# Mutating a minibinder against a Fusobacteriales protein

The target was a CXXX repeat peptide modification system protein from Fusobacteriales, possibly a single domain of it. Its binding site combined a largely hydrophobic surface, formed by helices and a sheet, with an exposed strand edge and several charged side chains.

Target sequence: MLEEKLLKKIKTINENFINLGFDLEEDLIELVTQREDIKDRIENTKYKKMTFSKDEEANSYILNLEDCQISFDIIEGEDEEGLWFEVECNIIFF

Starting binder, 86 residues: GLPKLTINITLLEEKPDGTLIVKVEVTIDEDDEEDMTEEEKVRYLVNAVMMIAALIMLLAGKTKGKIKMRYDKDNAKVTAIITFTN

Predicted structure:
Amino acid sequence: MLEEKLLKKIKTINENFINLGFDLEEDLIELVTQREDIKDRIENTKYKKMTFSKDEEANSYILNLEDCQISFDIIEGEDEEGLWFEVECNIIFF
Amino acid sequence: GLPKLTINITLLEEKPDGTLIVKVEVTIDEDDEEDMTEEEKVRYLVNAVMMIAALIMLLAGKTKGKIKMRYDKDNAKVTAIITFTN
Repeated sequence: MLEEKLLKKIKTINENFINLGFDLEEDLIELVTQREDIKDRIENTKYKKMTFSKDEEANSYILNLEDCQISFDIIEGEDEEGLWFEVECNIIFF
Repeated sequence: GLPKLTINITLLEEKPDGTLIVKVEVTIDEDDEEDMTEEEKVRYLVNAVMMIAALIMLLAGKTKGKIKMRYDKDNAKVTAIITFTN
């Protein structure tokens, strides 16, 4: 059974994903229920809105949150099996 | 609205040093893909995987992720294997 405050935070985080076309509410609830470290992290993290920006010259994306920034450096290509992508993600806390 | 996605997240391995290996599969629902170009589908799916990876990093306390993924044109699907470390 989830506390009302925690559920509200889960819904707030999930709004960012709904804006991108998918709903993770049940997945987030499951994770929080099964893992105390995830519950603690959601309760203590202040990220309400995720914004996504692209650096065209570096072929990278930056996801900005209140407390941190996540960079995505993308390499892409195509072979006989189709399109492939390799992404390195790094998080920096403020 | 926005195209609907079906998402499957599977923890494949958690190593003793804390490394997580996760499989993420993202598929555009059949009804929604009819209105999208190939480029739009690819960009939407890759972006979804990156956002899911970011969420897992935040929730699991990992600071680095390496994503290897492939686009499956016939199924409007991306399958990714992500290795999370500190």

The binder's second helix laid Met50, Met51 and Leu55 against the hydrophobic surface, while its third strand paired with the target's backbone from Leu83 to Ile91. All structures and effects on binding described here came from computed models of the complex, not from measurements. Each variant was made from and compared with the baseline, the best design up to that point.

## 1. A60F

A60F was predicted to strengthen binding. In the binder's second helix, alanine had only grazed target Arg41, whereas phenylalanine reached target Leu31, Arg35 and Ile38. The ring probably covered nonpolar surface beyond a methyl group's reach. The mutation was kept.

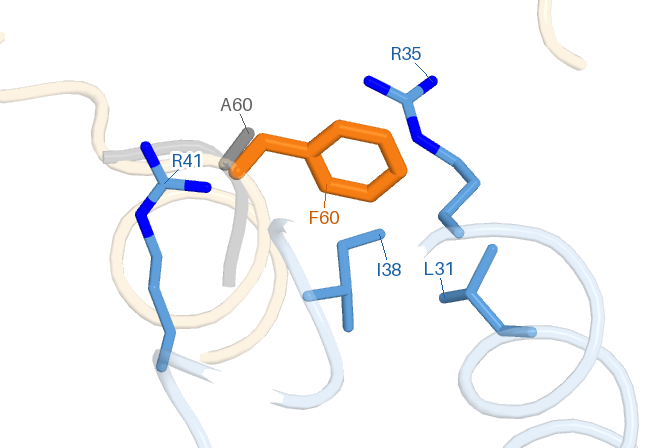
A60F with target Leu31, Arg35, Ile38 and Arg41, showing the old side chain in gray, the new in orange and target residues in blue. In every panel, a dashed line is a polar contact in that particular model; the text goes by what most predictions agree on, which may be fewer bonds.

## 2. I67V

I67V was predicted to be harmless but brought no gain, so it was left out. Valine preserved the third strand's backbone hydrogen bond and packing with target Val87. It lost contact with target Cys89, which appeared dispensable for this side chain.

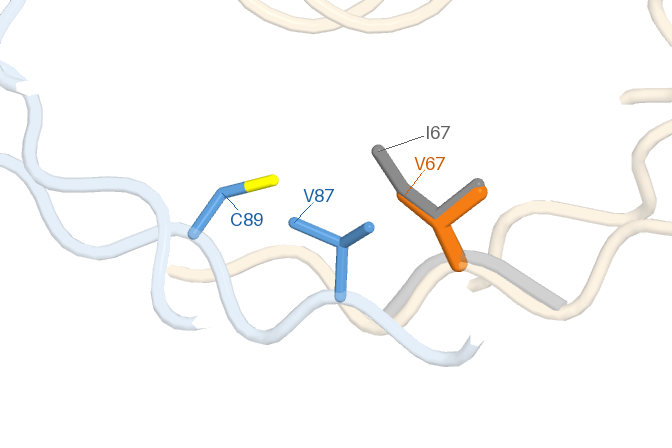
I67V beside target Val87 and Cys89.

## 3. K64R

K64R left predicted binding about the same and was not adopted. Lysine, on the third strand, had brushed target Cys89 and Asn90; arginine formed a salt bridge with target Glu88. Such pairs often gain little because water already solvates both charges well.

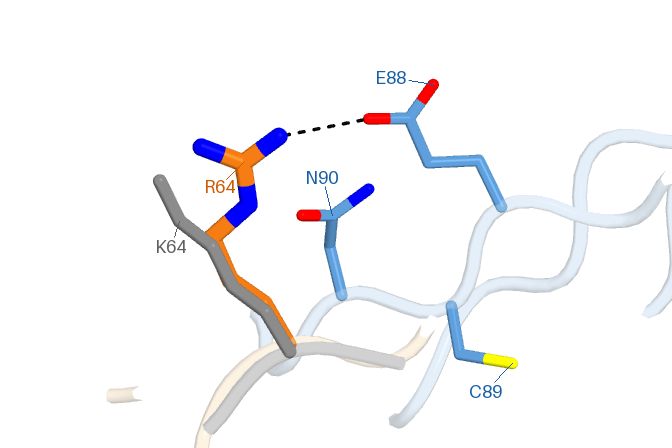
K64R with target Glu88, Cys89 and Asn90.

## 4. L58R

L58R came out ahead in the prediction and joined the baseline. Leucine, in the second helix, had rested on target Tyr47. Arginine kept that contact, added target Leu65 and Cys68, and formed a salt bridge with target Asp67. Its hydrocarbon stem and charged tip plausibly suited a nonpolar patch bordered by an acid.

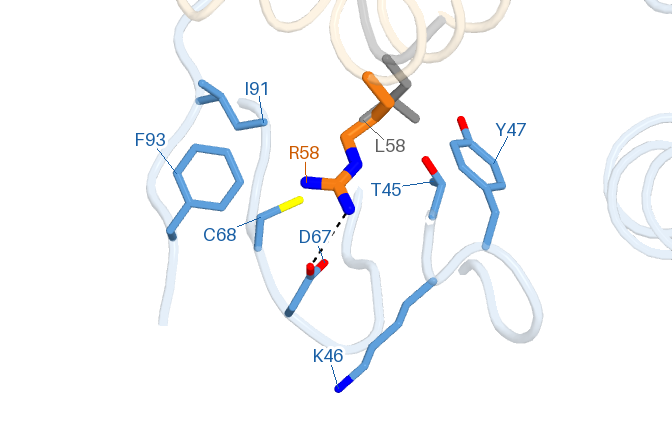
L58R among target residues including Lys46, Tyr47, Asp67 and Cys68.

## 5. L59I

The predicted effect of L59I was positive, and it was carried forward. This helix position kept target Ile42 but traded contact with target Ile38 and a backbone hydrogen bond to target Arg41 for packing against that arginine. Elsewhere, binder Leu11 reached target Leu31, binder Leu55 reached target Ile13, and binder Arg58 hydrogen-bonded to the backbone of target Lys46. The altered branching may have seated the binder better.

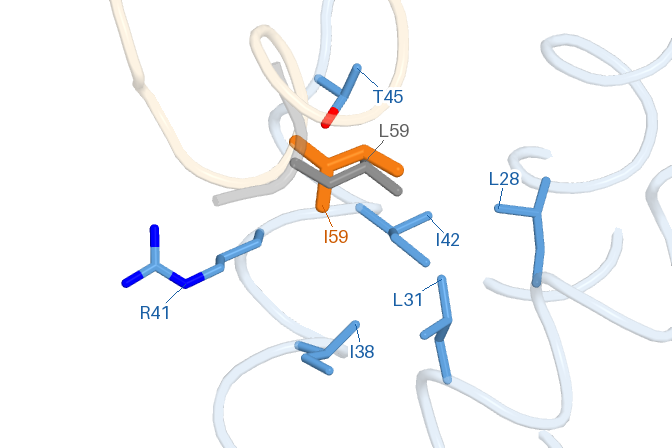
L59I near target Ile38, Arg41 and Ile42.

## 6. I52G

I52G was predicted to weaken binding greatly and was discarded. Neither residue made steady contact with the target, though contacts shifted elsewhere, with binder Leu2 and Tyr44 both losing target Leu20. Glycine may have destabilized the second helix or left a cavity within the binder.

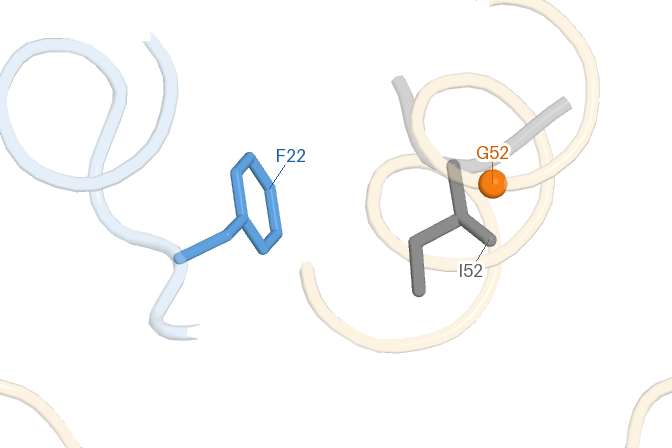
I52G near target Phe22.

## 7. I59V

I59V came out behind in the prediction, so isoleucine stayed. Valine touched the same target residues, Arg41 and Ile42, leaving the decline unexplained by contacts. With one carbon fewer, it perhaps filled the space less snugly.

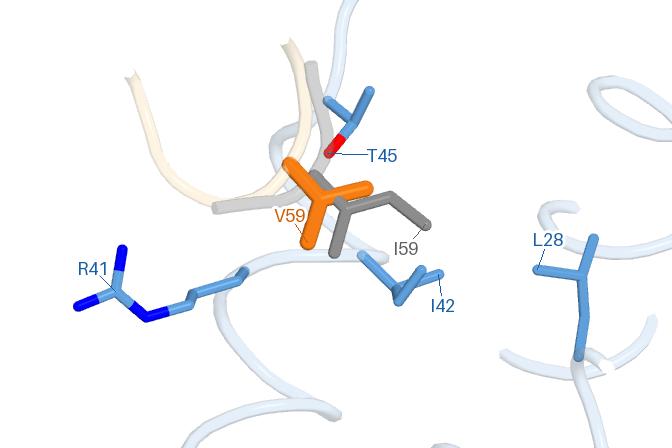
I59V with target Leu28, Arg41, Ile42 and Thr45.

## 8. I52L

I52L was predicted to be harmful and was dropped. Leucine reached target Leu24 where isoleucine had no steady partner, but binder Leu2 again lost target Leu20. Together with the glycine result, this suggested that isoleucine's shape supported the binder's own packing.

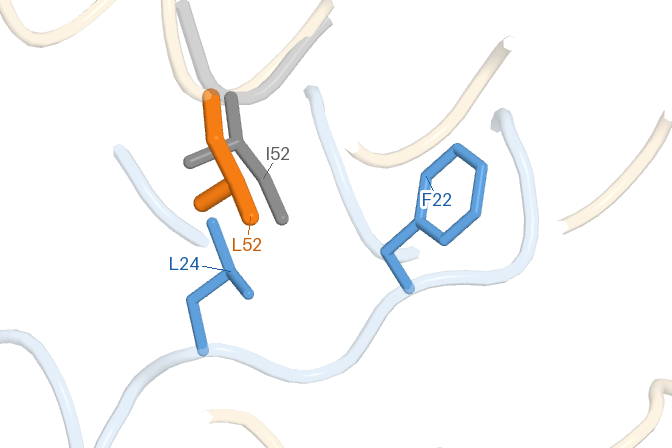
I52L beside target Phe22 and Leu24.

## 9. G65S

G65S was neutral in the prediction, and the baseline stood. Serine made the same backbone hydrogen bond to target Cys89 as glycine had. The strand pairing evidently tolerated a small side chain, but the hydroxyl found no target partner.

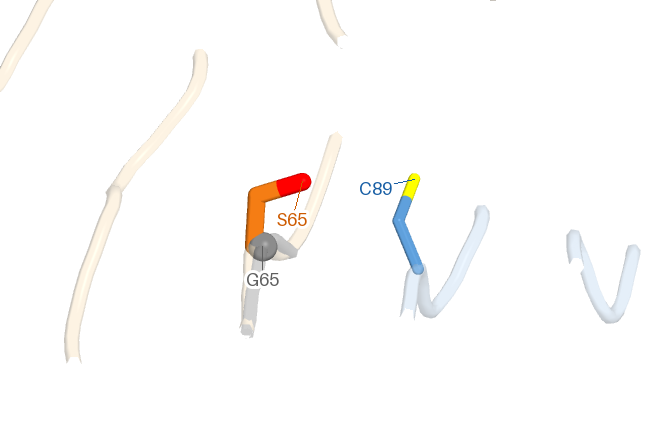
G65S opposite target Cys89.

## 10. I59W

The predicted effect of I59W was strongly negative, and it was rejected. Tryptophan retained target Arg41 and Ile42, added target Leu28, Leu31 and Ile38, and hydrogen-bonded to target Tyr47. However, binder Leu11 lost target Leu31, and binder Glu14 lost its salt bridge to target Arg35. The bulky ring may have wedged the surfaces apart despite its extra contacts.

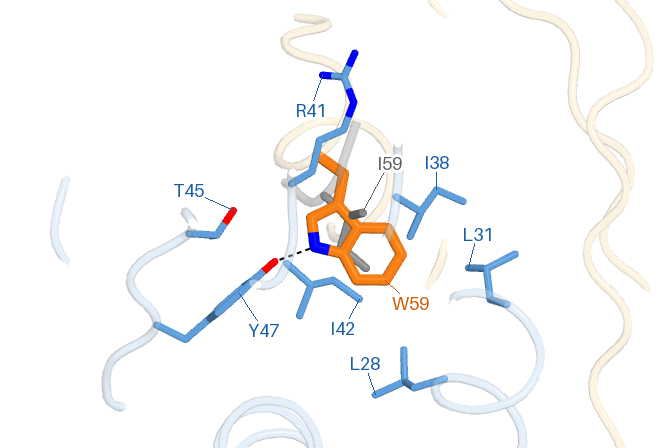
I59W among target Leu28, Leu31, Ile38, Arg41, Ile42 and Tyr47.

## 11. M51I

M51I was predicted to weaken binding, so methionine remained. Isoleucine kept this helix position's contacts with target Leu20, Phe52 and Leu63 and added target Phe17, Phe22 and Met50. Meanwhile, binder Leu2 and Tyr44 lost target Leu20, and binder Leu55 lost target Ile13. Flexible methionine probably fitted this aromatic pocket better than a stiffer, branched residue.

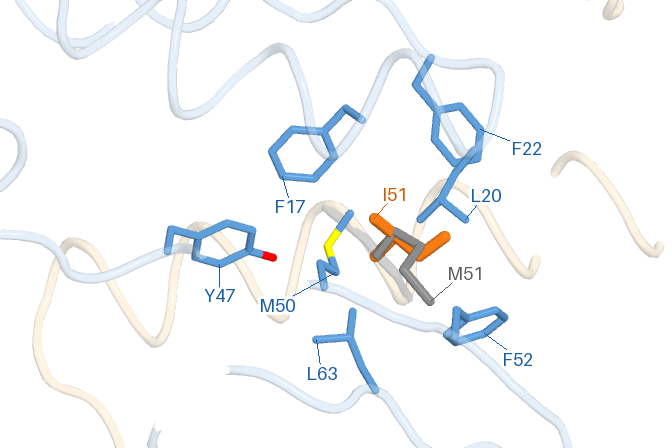
M51I with target Phe17, Leu20, Phe22, Met50, Phe52 and Leu63.

## 12. N47M

N47M made little difference to predicted binding and was set aside. Both residues lay against target Phe52 from the second helix, and the more hydrophobic side chain reached no new partner.

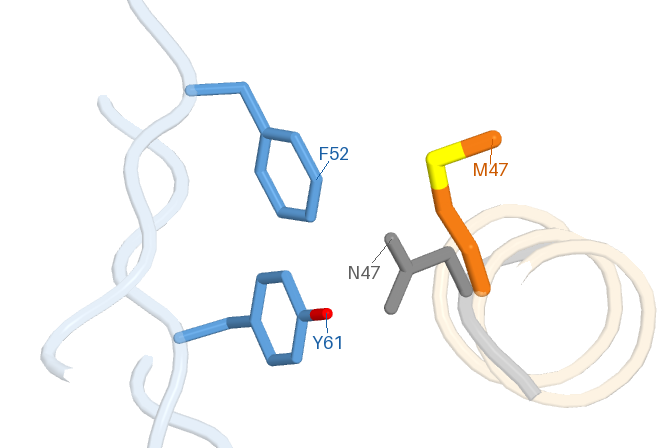
N47M near target Phe52 and Tyr61.

## 13. E14D

E14D came out level with the baseline in the prediction and was not kept. On the binder's first strand, aspartate preserved glutamate's salt bridge with target Arg35. The flexible arginine presumably accommodated the shorter acid.

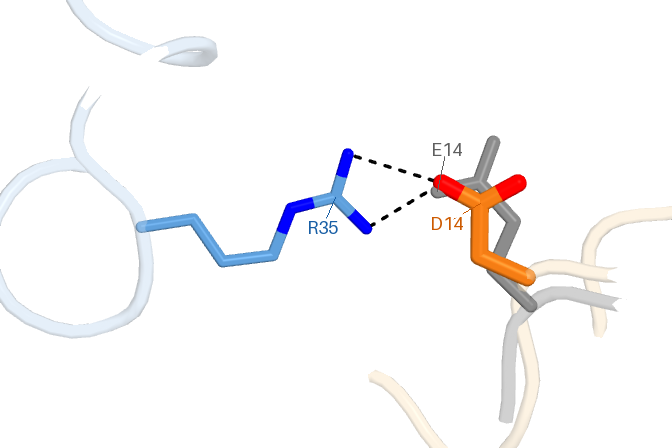
E14D beside target Arg35.

## 14. N47H

The predicted effect of N47H was negligible, so asparagine stayed. Histidine retained target Phe52 and added packing and a hydrogen bond with target Tyr61. The cost of removing water from the polar groups may have offset the new bond.

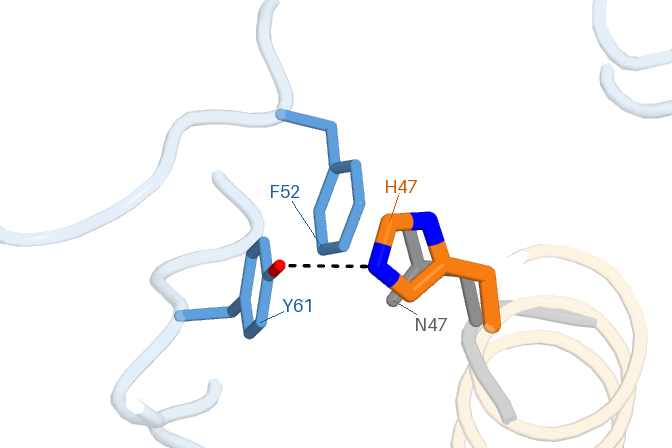
N47H with target Phe52 and Tyr61.

## 15. I67R

I67R fell far behind in the prediction and was discarded. Isoleucine had nestled against target Val87 and Cys89, but the variant could not be placed reliably on the target, so its contacts were unknown. Since valine had been tolerated, the likely problem was a long, charged side chain in a nonpolar space.

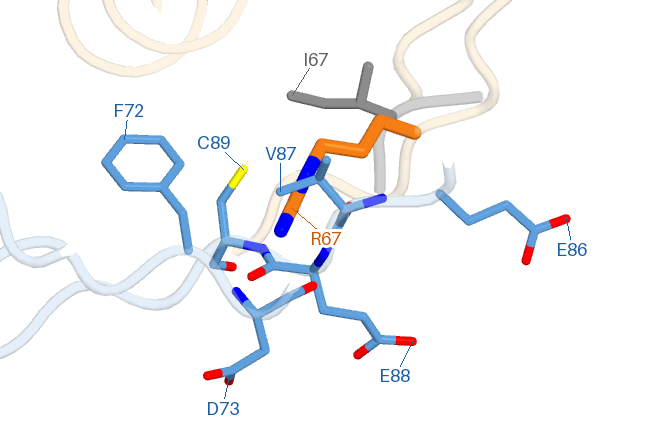
I67R laid onto the earlier design's pose, near target Phe72, Val87 and Cys89.

## 16. I59F

I59F was predicted to be very harmful and was dropped. Phenylalanine kept target Ile42 and reached target Ile13, Leu28 and Ile38, but gave up target Arg41. Binder Leu55 lost target Ile13, and binder Arg58 lost its hydrogen bond to target Lys46. As with tryptophan, an aromatic ring seemed too large here.

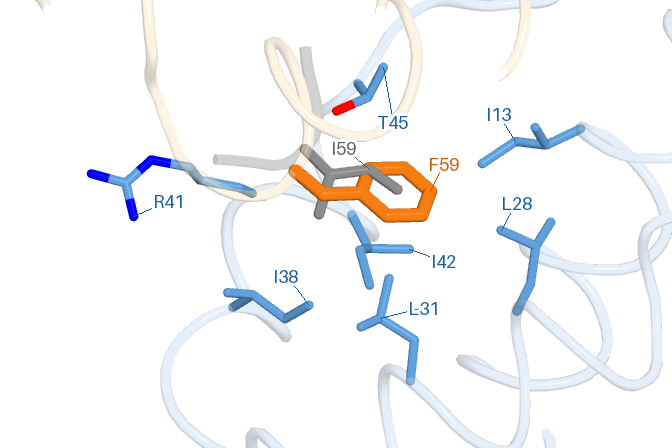
I59F among target Ile13, Leu28, Ile38, Arg41 and Ile42.

## 17. R70K

Predicted binding was essentially unchanged by R70K, and the baseline held. On the third strand, lysine reproduced arginine's salt bridges with target Asp79 and Glu81 and its contact with target Trp84. Either long, positive side chain appeared to serve.

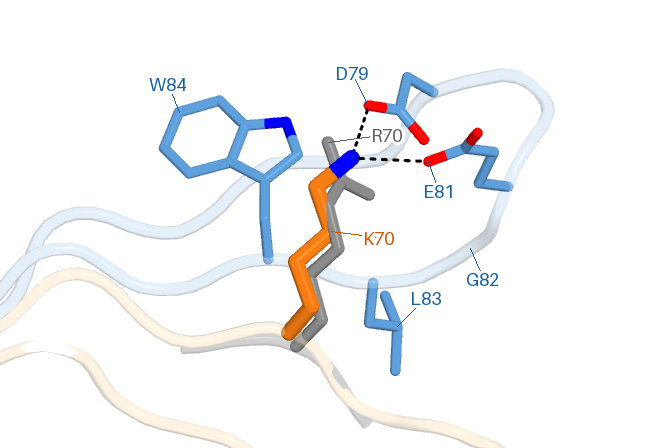
R70K beside target Asp79, Glu81 and Trp84.

## 18. G65V

G65V was predicted to be neither helpful nor harmful and was not adopted. Valine kept the backbone hydrogen bond to target Cys89 and added side-chain contact with it. Binder Met57 lost that cysteine, however, and binder Thr63 lost its backbone bond to target Ile91, so the changes may have cancelled.

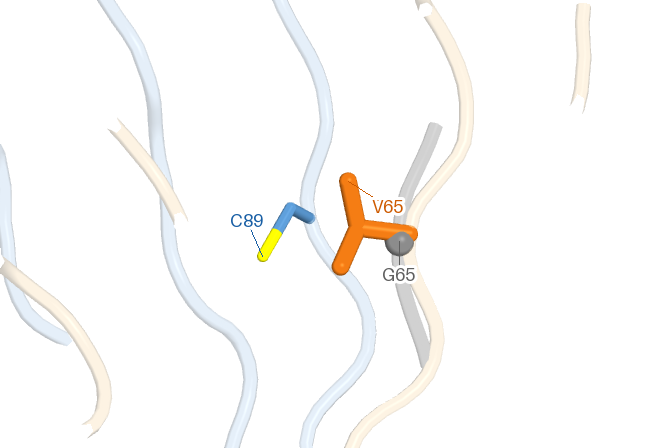
G65V opposite target Cys89.

## 19. R58T

R58T was predicted to weaken binding sharply, so arginine stayed. Threonine touched and hydrogen-bonded to target Tyr47 but lost arginine's other target partners: Leu65, Cys68, Asp67 and the Lys46 backbone. Short and polar, it apparently offered neither arginine's reach and charge nor leucine's nonpolar bulk.

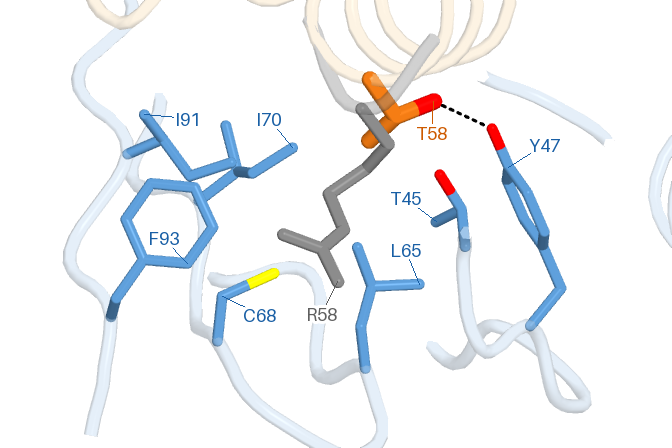
R58T near target Tyr47, Leu65 and Cys68.

## The final design

The best design carried A60F, L58R and L59I, at adjacent positions in the second helix. It came out far ahead of the start in the prediction, with a confidently modelled interface.

Final sequence: GLPKLTINITLLEEKPDGTLIVKVEVTIDEDDEEDMTEEEKVRYLVNAVMMIAALIMRIFGKTKGKIKMRYDKDNAKVTAIITFTN

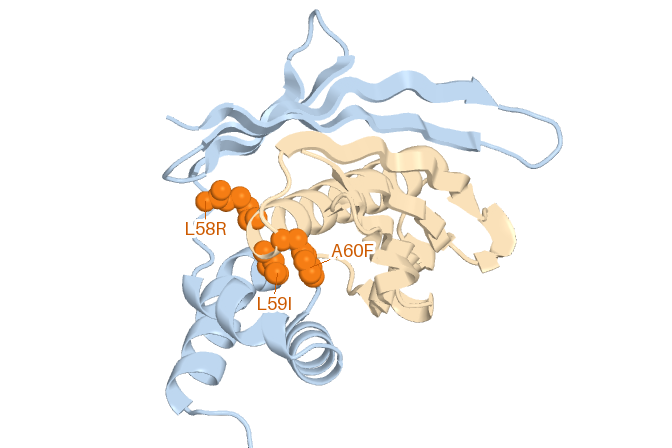
The final complex, with the target in pale blue, the binder in pale orange and side chains that differ from the start as orange spheres.

## What this target wanted from a binder

The predictions favored a largely hydrophobic helix beside a strand paired with the target's sheet. Binder Met50, Met51, Leu55 and Met57 covered the nonpolar surface, while binder Thr63, Gly65, Ile67, Met69 and Tyr71 supplied the backbone pairing.

On the binder's helix, they favored flexible methionine at 51, arginine at 58 to reach target Asp67, isoleucine at 59 against target Arg41 and Ile42, and phenylalanine at 60, which ended up against target Ile38 and Arg41. Binder position 67 accepted isoleucine or valine, 70 either arginine or lysine, and 14 either acid. The mutations tried at binder positions 47, 64 and 65 made little difference.

The predictions disfavored aromatic rings or the smaller valine at binder position 59, threonine at 58, isoleucine at 51 and arginine at 67. They also disfavored glycine or leucine in place of binder Ile52, although it had no steady target contact. Additional contacts alone were a poor guide: the models appeared to favor side chains that fitted their own space while preserving the interface around them.